User: The target is a PD(D/E)XK endonuclease domain-containing protein from Natronorubrum.

Target sequence: MLDRTTCYENLEEPQKRGHATEAIIQSAFVLRDVPVLVPTYGTDAYDLVVEVGGQFHRLECKTAYRSGAGTVAFETVSNHHRRDDYGGCGYNGRAAYFAVYDPVNDNRYLIPVSEGTGERMELRFRETAADGTPTIDRAEEYLLDDRLEDLRRS

Starting minibinder: MLTVDEAVAALEAAEGEELFLQVEVESEAELERALARLERVARRLAREGKLERAIIFVRARDRTSPSGRLGKVVDADASATYVYPVGRRRR

The predicted pose of the binder on its target:
Amino acid sequence: MLDRTTCYENLEEPQKRGHATEAIIQSAFVLRDVPVLVPTYGTDAYDLVVEVGGQFHRLECKTAYRSGAGTVAFETVSNHHRRDDYGGCGYNGRAAYFAVYDPVNDNRYLIPVSEGTGERMELRFRETAADGTPTIDRAEEYLLDDRLEDLRRS
Amino acid sequence: MLTVDEAVAALEAAEGEELFLQVEVESEAELERALARLERVARRLAREGKLERAIIFVRARDRTSPSGRLGKVVDADASATYVYPVGRRRR
Repeated sequence: MLDRTTCYENLEEPQKRGHATEAIIQSAFVLRDVPVLVPTYGTDAYDLVVEVGGQFHRLECKTAYRSGAGTVAFETVSNHHRRDDYGGCGYNGRAAYFAVYDPVNDNRYLIPVSEGTGERMELRFRETAADGTPTIDRAEEYLLDDRLEDLRRS
Repeated sequence: MLTVDEAVAALEAAEGEELFLQVEVESEAELERALARLERVARRLAREGKLERAIIFVRARDRTSPSGRLGKVVDADASATYVYPVGRRRR
């Protein structure tokens, strides 16, 4: 019997949570007057395309999860090509950004893929009383509205 | 944003993996024609092994709605994956 529960995590399958995240992200961009384009088949390294600042940007949608008392995280390894796909590392056309939904804080982030190195990225949303304050990426630096503003100015 | 002619030139000069093209045309009436021309060039090059694939987005300068842009992912296969704007319906 699994003992983890949250409203968002109570969806039966990871695919259903992924679909919910994509819908939330798509809605977030539409509500902000950003044109959104979707591929007819799910074969690429990205989920959505948005048009901002006169450019088309490829996005990979991710769901964040609580990783600590004041942190959330998401996987930075692409889910479009499973690890078991032979030759999958040859997949071109990688997304330019992660579009992340954070159900813990009900936040949306836009994060350049180049800043999400490794296998997961952790974002701090609240200070904790831990010894020493490590240098870590802060969730507030990636809020969708702020990053969208930056893209529109470019 | 490239013109269609500039995008063709970029495709003809491509050597390798993948090319991401962002193209602007004057009107919405030109979208499908521009994509068809670019698709033919990209598919030929992919079949010759000079290009793995092309990701092509076209938008119209006179656009007034989401349907004023359209995308395709083109490789050596006979079919291409369209990338459609949200809210567009086939008619």

Every structure and outcome here reflects how a predictive model sees the interface, rather than a laboratory measurement.

What happens with binder substitutions R59A and Y84R? R59, on strand 2, forms a salt bridge with target E51, hydrogen bonds to the G54 backbone and contacts F56. Y84, on strand 4, pairs its backbone with target V38 and rests against T40.

Model: The pair is computed to be strongly unfavorable, so the starting sequence remains the working design. No reliable binding mode emerges. Alanine cannot replace the arginine's charge or reach, a plausible cause, though Y84R may also contribute.

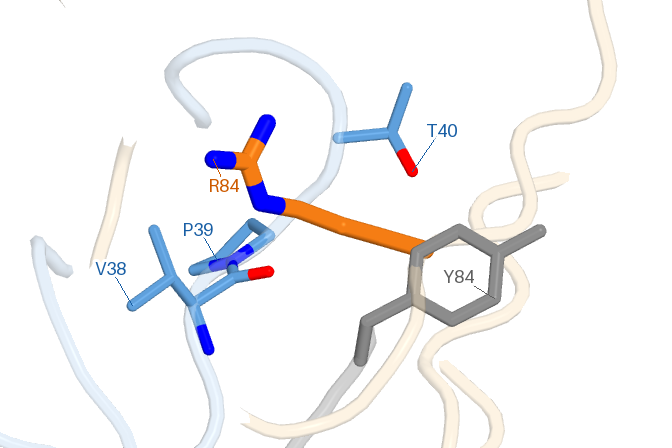
Y84R beside target V38, P39 and T40, with the old side chain gray, the new one orange and target residues blue. Throughout, dashed lines are the polar contacts of just the one model drawn; only those that persist from model to model count as bonds in the text.

User: What about R69L? This strand 3 arginine lies against target P35 and F56 and forms a salt bridge with E51.

Model: The predicted effect is neutral, and R69 stays. Leucine loses the salt bridge but touches P35, L37, E51 and F56, while binder F20 picks up target Y91. Nonpolar packing appears able to make up for the charge here.

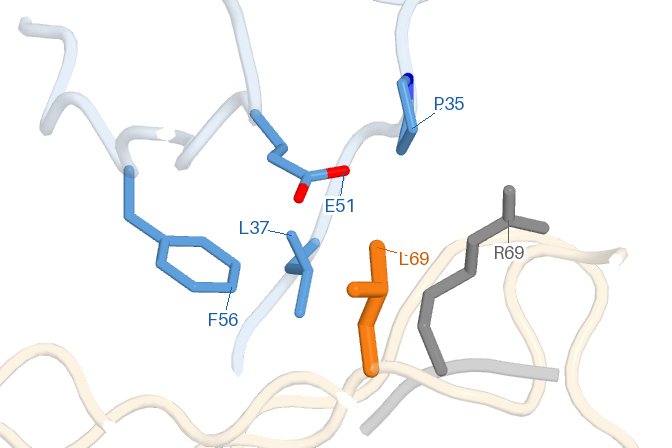
R69L with target P35, L37, E51 and F56.

User: And P85L, where the strand 4 proline sits against target L37?

Model: It is disfavored by the calculation and dropped. The model cannot place this binder with confidence. Proline's compact ring and restricted backbone may suit a position flanked by residues that hydrogen bond to the target's strand.

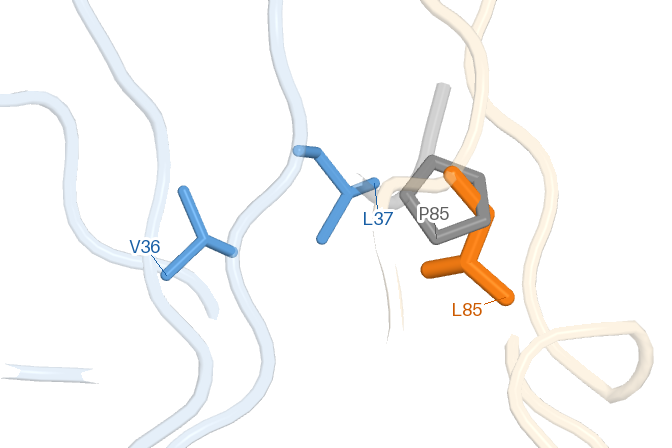
P85L near target V36 and L37.

User: How do F20G and F57Y fare together? F20, on strand 1, contacts target R58, and F57, on strand 2, meets L37, V49 and F56.

Model: Their predicted effect is negative, and neither is kept. The pose becomes uncertain. Glycine removes a packing surface and may weaken its strand, while tyrosine brings a hydroxyl to a nonpolar patch. Either could be responsible.

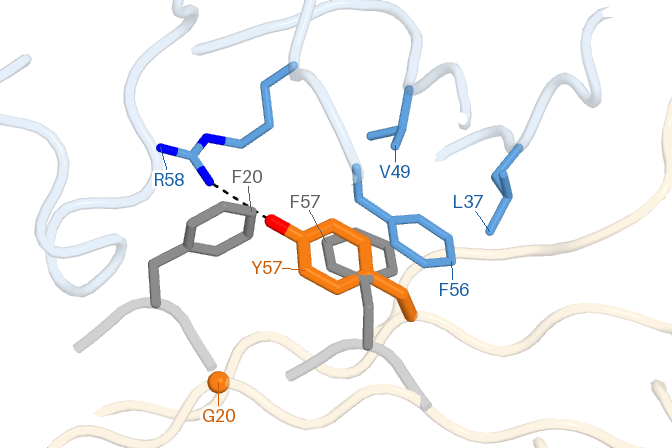
F57Y and F20G with target L37, V49, F56 and R58.

User: What about G16P with V83F? G16 is a loop residue with no consistent target contact, and V83, on strand 4, touches target L37, V38 and P39.

Model: This variant is computed to be favorable and becomes the working design. F83 keeps those contacts and also reaches V49. The binder shifts, losing the packing of F20 on target R58 and of R59 on G54. The larger ring probably fills the hydrophobic patch better, but P16, though still without steady contact, may help by stiffening its loop.

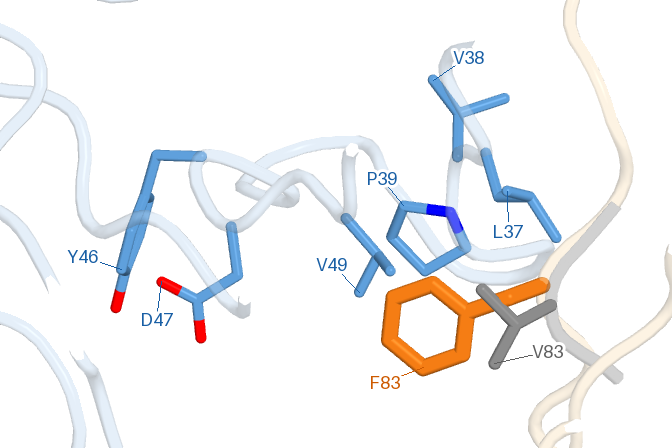
V83F among target L37, V38, P39, Y46 and V49.

User: And E52W with Y84A? E52, in a loop, has a salt bridge to target R83. Y84 has its backbone bond to target V38 and its contact with T40.

Model: The calculation is essentially indifferent, so the working design stands. In a shifted pose, W52 trades the salt bridge for contact with target Y86, and A84 keeps the backbone bond but loses T40. The backbone may matter more than the ring at 84, unless the two substitutions offset each other.

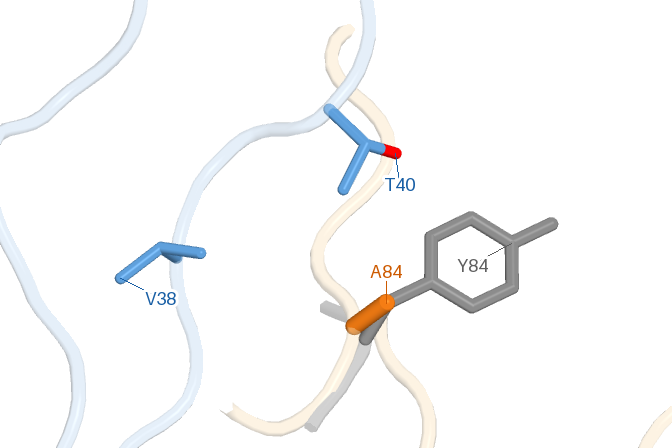
Y84A next to target V38 and T40.

User: What do P85Y and V86F do? P85 contacts target L37, and V86, just past strand 4, pairs its backbone with V36 and touches V36 and V38.

Model: The predicted effect is strongly negative, and both are discarded. The binder moves, and Y85 only grazes V36 and L37. F86 retains the backbone bond and the V38 contact but no longer packs against V36. Two large rings seem to fit this edge poorly, and the P85L result suggests that losing proline is part of the cost.

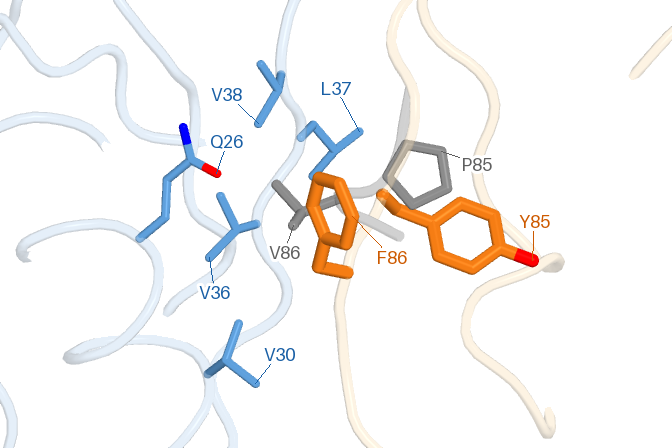
V86F and P85Y with target Q26, V30, V36, L37 and V38.

User: Consider E52T with R53F. In this loop, E52 pairs with target R83, while R53 only brushes target R94.

Model: They are heavily disfavored by the calculation and are not adopted. No dependable pose is found. Since the E52W variant loses the same salt bridge without a net penalty, R53F or a change in loop shape is a likelier cause, though neither is isolated.

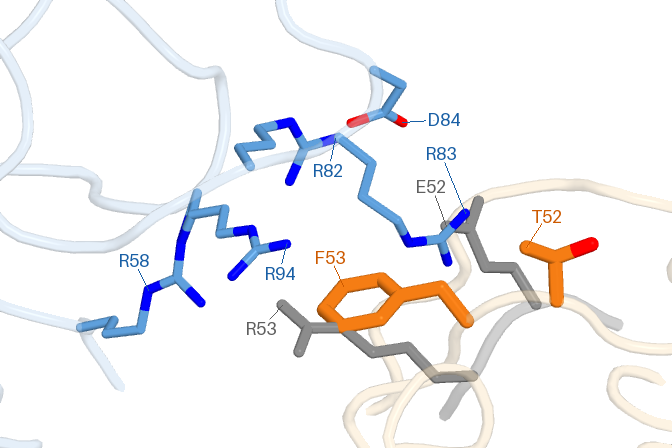
R53F and E52T, laid onto the earlier design's pose, near target R58, R83, D84 and R94.

User: What about E18P? This loop glutamate now makes only marginal contact with target R94.

Model: The predicted effect is positive, and P18 joins the working design. It lies against target N92 and G93, with a backbone hydrogen bond to N92. As the pose shifts, binder F20 regains target R58, and binder I55 and F83 both reach Y46. Proline may fix the loop in a shape that seats the wider interface better.

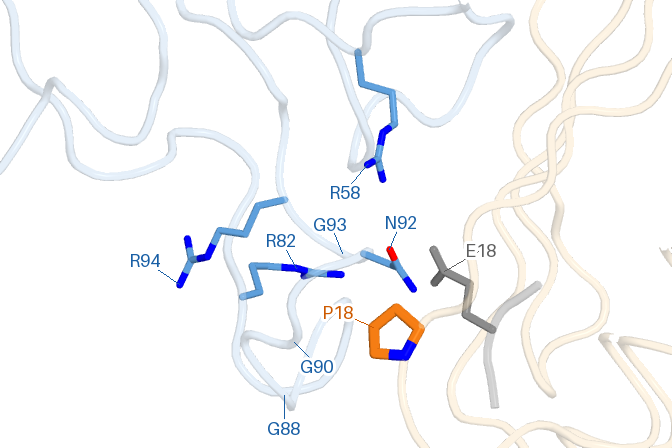
E18P near target R58, N92, G93 and R94.

User: And D75S, at a strand 3 position with no lasting target contact?

Model: It is computed to be unfavorable, so D75 remains. Serine makes no steady contact either, and binder P18 loses its hydrogen bond to target N92 and its contact with G93. The effect seems indirect, and the contacts do not reveal its origin.

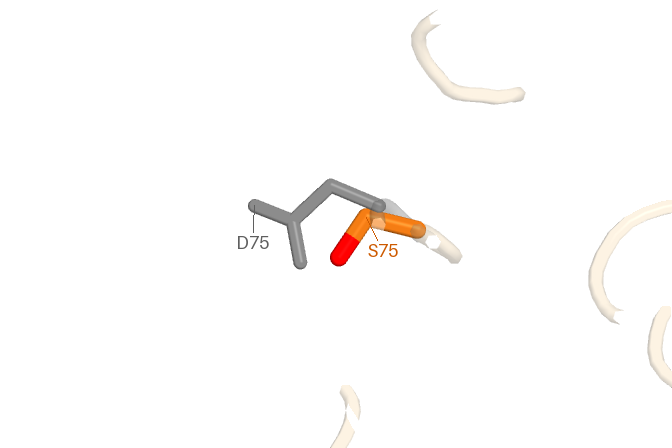
D75S, with no target residue close enough to be drawn.

User: How does E52R fare? In the current pose, E52 has no persistent partner on the target.

Model: The calculation disfavors it, and E52 stays. Arginine gains a salt bridge with target D84, but the bond from binder P18 to target N92 disappears. An exposed ion pair may be worth too little to offset a disturbance elsewhere.

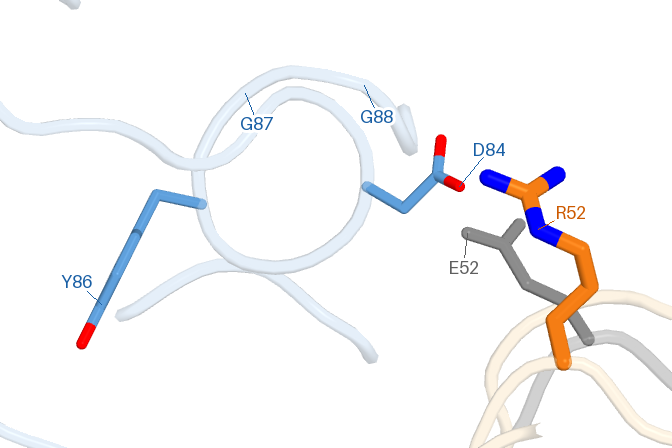
E52R near target D84, Y86, G87 and G88.

User: What about P18S with Y84V? P18 contacts target N92 and G93 and hydrogen bonds to N92, while Y84 still engages V38 and T40.

Model: Together they are computed to be unfavorable and are set aside. S18 barely reaches target C89, N92 and G93, whereas V84 preserves both of tyrosine's interactions. Binder R53 gains a salt bridge with target D44. A looser loop without proline is the likelier explanation, although the substitutions are not separated.

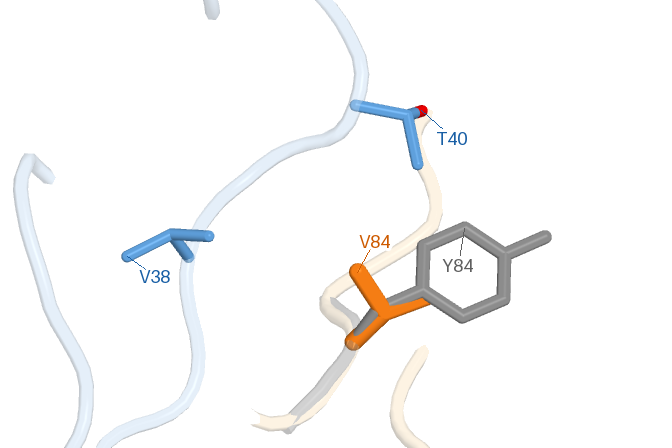
Y84V beside target V38 and T40.

User: And P66Y, in a loop position that makes no stable contact with the target?

Model: Its predicted effect is negative, so the proline is retained. Tyrosine hydrogen bonds to target D33 and rests on P35, yet binder P18 loses its bond to N92. The added contacts may not repay the loss of proline's hold on the loop.

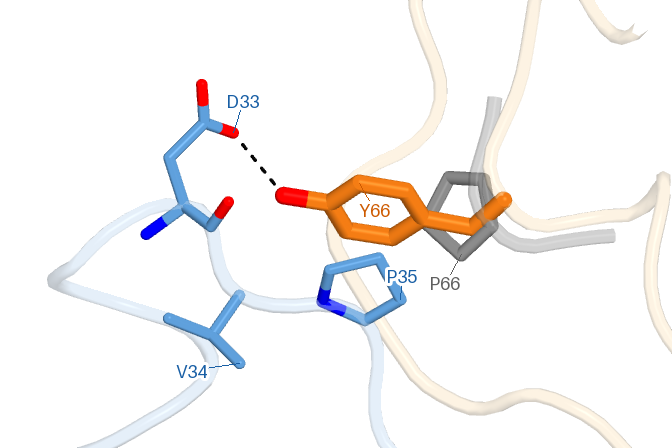
P66Y near target D33, V34 and P35.

User: What happens with L19I and R69Y? L19, on strand 1, just skims target N92. R69 now lies across P35, L37, E51 and F56, with a salt bridge to E51.

Model: This variant is strongly disfavored by the calculation and goes no further. The model finds no convincing arrangement of the complex. A rigid tyrosine may not fit where arginine bends among several neighbors, though L19I could share the blame.

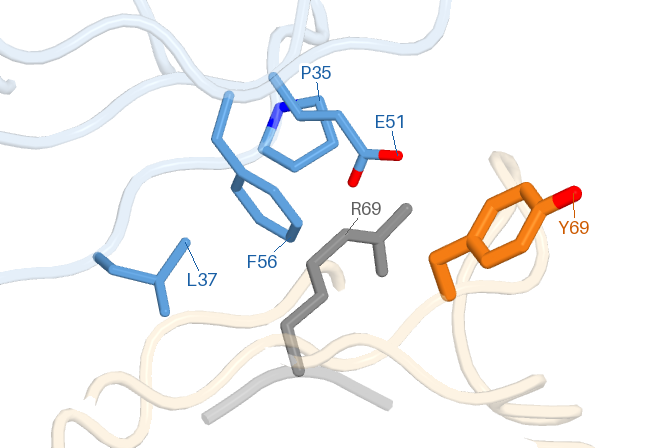
R69Y, laid onto the earlier design's pose, with target P35, L37, E51 and F56.

User: And R69H alone, replacing the arginine that makes those same contacts?

Model: It is computed to be highly unfavorable, and R69 is kept. Again the binder has no reliable placement. Histidine is shorter and mostly uncharged, but leucine is also short and uncharged and is tolerated in the starting design. The site therefore seems to prefer an aliphatic chain to an aromatic ring.

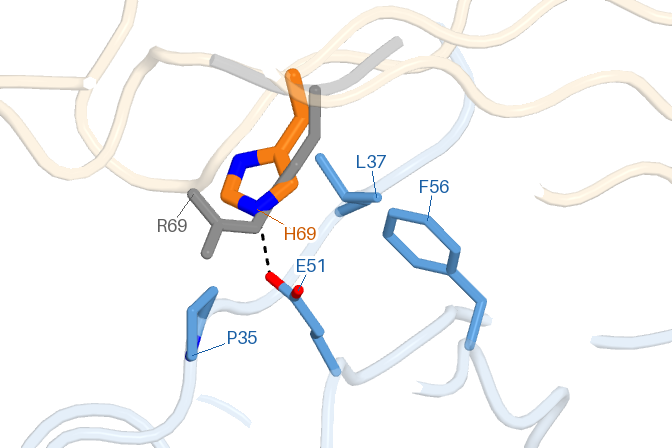
R69H with target P35, L37, E51 and F56.

User: What about F20L? The phenylalanine currently touches target F56, R58 and N92.

Model: The predicted effect is sharply negative, so F20 stays. Leucine holds none of those contacts steadily, and binder P18 loses target G93, although binder T81 gains Y41. A broad, flat ring probably spans the gap to F56 and R58 in a way leucine cannot.

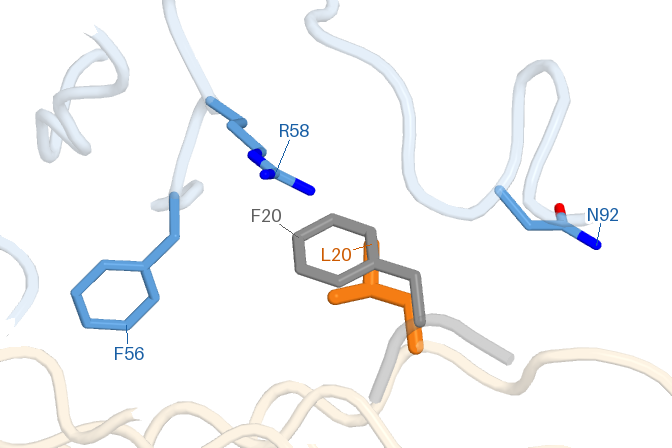
F20L with target F56, R58 and N92.

User: And L70I, where the strand 3 leucine has only a glancing contact with target L37?

Model: The calculation strongly disfavors it, leaving the working design unchanged. Isoleucine also just grazes L37. Binder Q22 gains target Q55, but P18 loses G93, I55 loses Y46, and R59 loses its hydrogen bond to G54. The local contact does not explain this; branching nearer the backbone may disturb the binder's own packing.

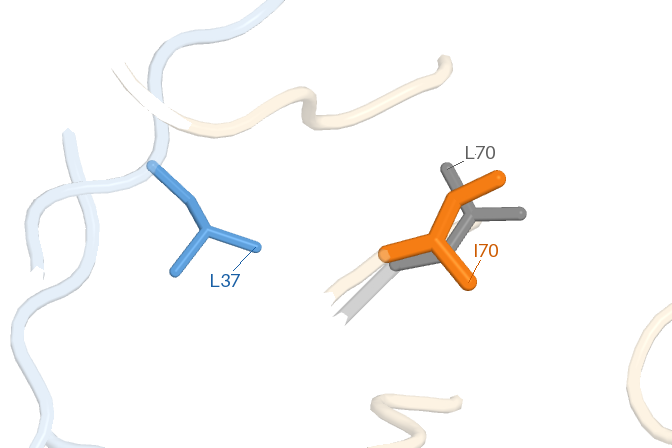
L70I near target L37.

User: What does I55D do? This strand 2 isoleucine leans on target Y46.

Model: It is favored by the calculation and enters the working design. Aspartate keeps contact with Y46, hydrogen bonds to it and forms a salt bridge with target R58. A carboxylate seems well matched to these two polar side chains. The gain comes even though binder P18 loses its contacts with target N92 and G93, and binder R53 moves close to the like-charged target R94.

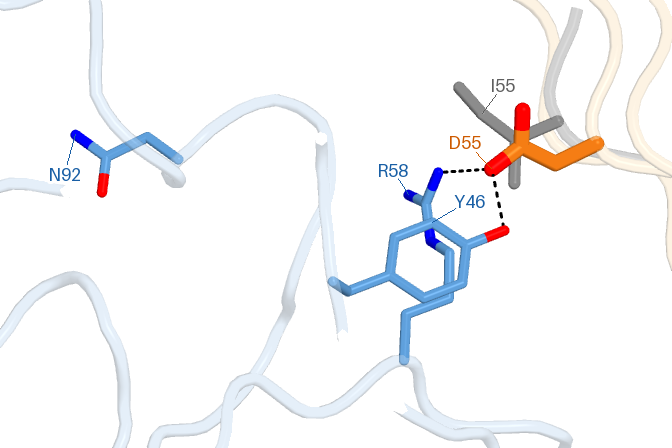
I55D with target Y46, R58 and N92.

User: Which design is best overall, and what does this target want from a binder?

Model: The best carries G16P, E18P, I55D and V83F. It is computed to be far more favorable than the start, with a confidently modelled interface.

Final sequence: MLTVDEAVAALEAAEPEPLFLQVEVESEAELERALARLERVARRLAREGKLERADIFVRARDRTSPSGRLGKVVDADASATYFYPVGRRRR

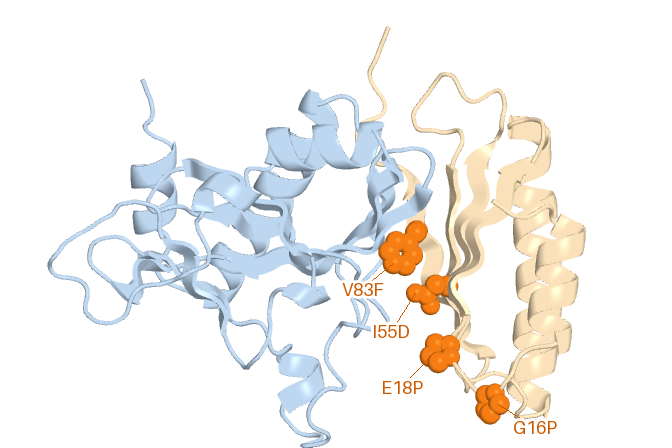
The final complex, with the target pale blue, the binder pale orange and side chains that differ from the start as orange spheres.

The predictions favor a binder that pairs its backbone with the target's strand, joining binder Y82, Y84 and V86 to target T40, V38 and V36. The side chain at 84 appears adaptable, while proline is preferred at 85. Alongside, binder F57 and F83 cover the hydrophobic patch around target L37 and V49, and an aromatic ring at 20 meets F56 and R58.

They also favor charges with well-placed partners: aspartate at binder 55 for target Y46 and R58, and arginines at 59, 63 and 69 around target E51, although leucine can serve at 69. Proline is preferred at 18 and 66, perhaps for loop shape, since neither has a steady target contact in the final model.

The predictions argue against rings at 69, a smaller side chain at 20, bulky replacements at 85 and 86 together, and arginine at 52. They also favor keeping binder L70 and D75, where even modest substitutions unsettle contacts elsewhere.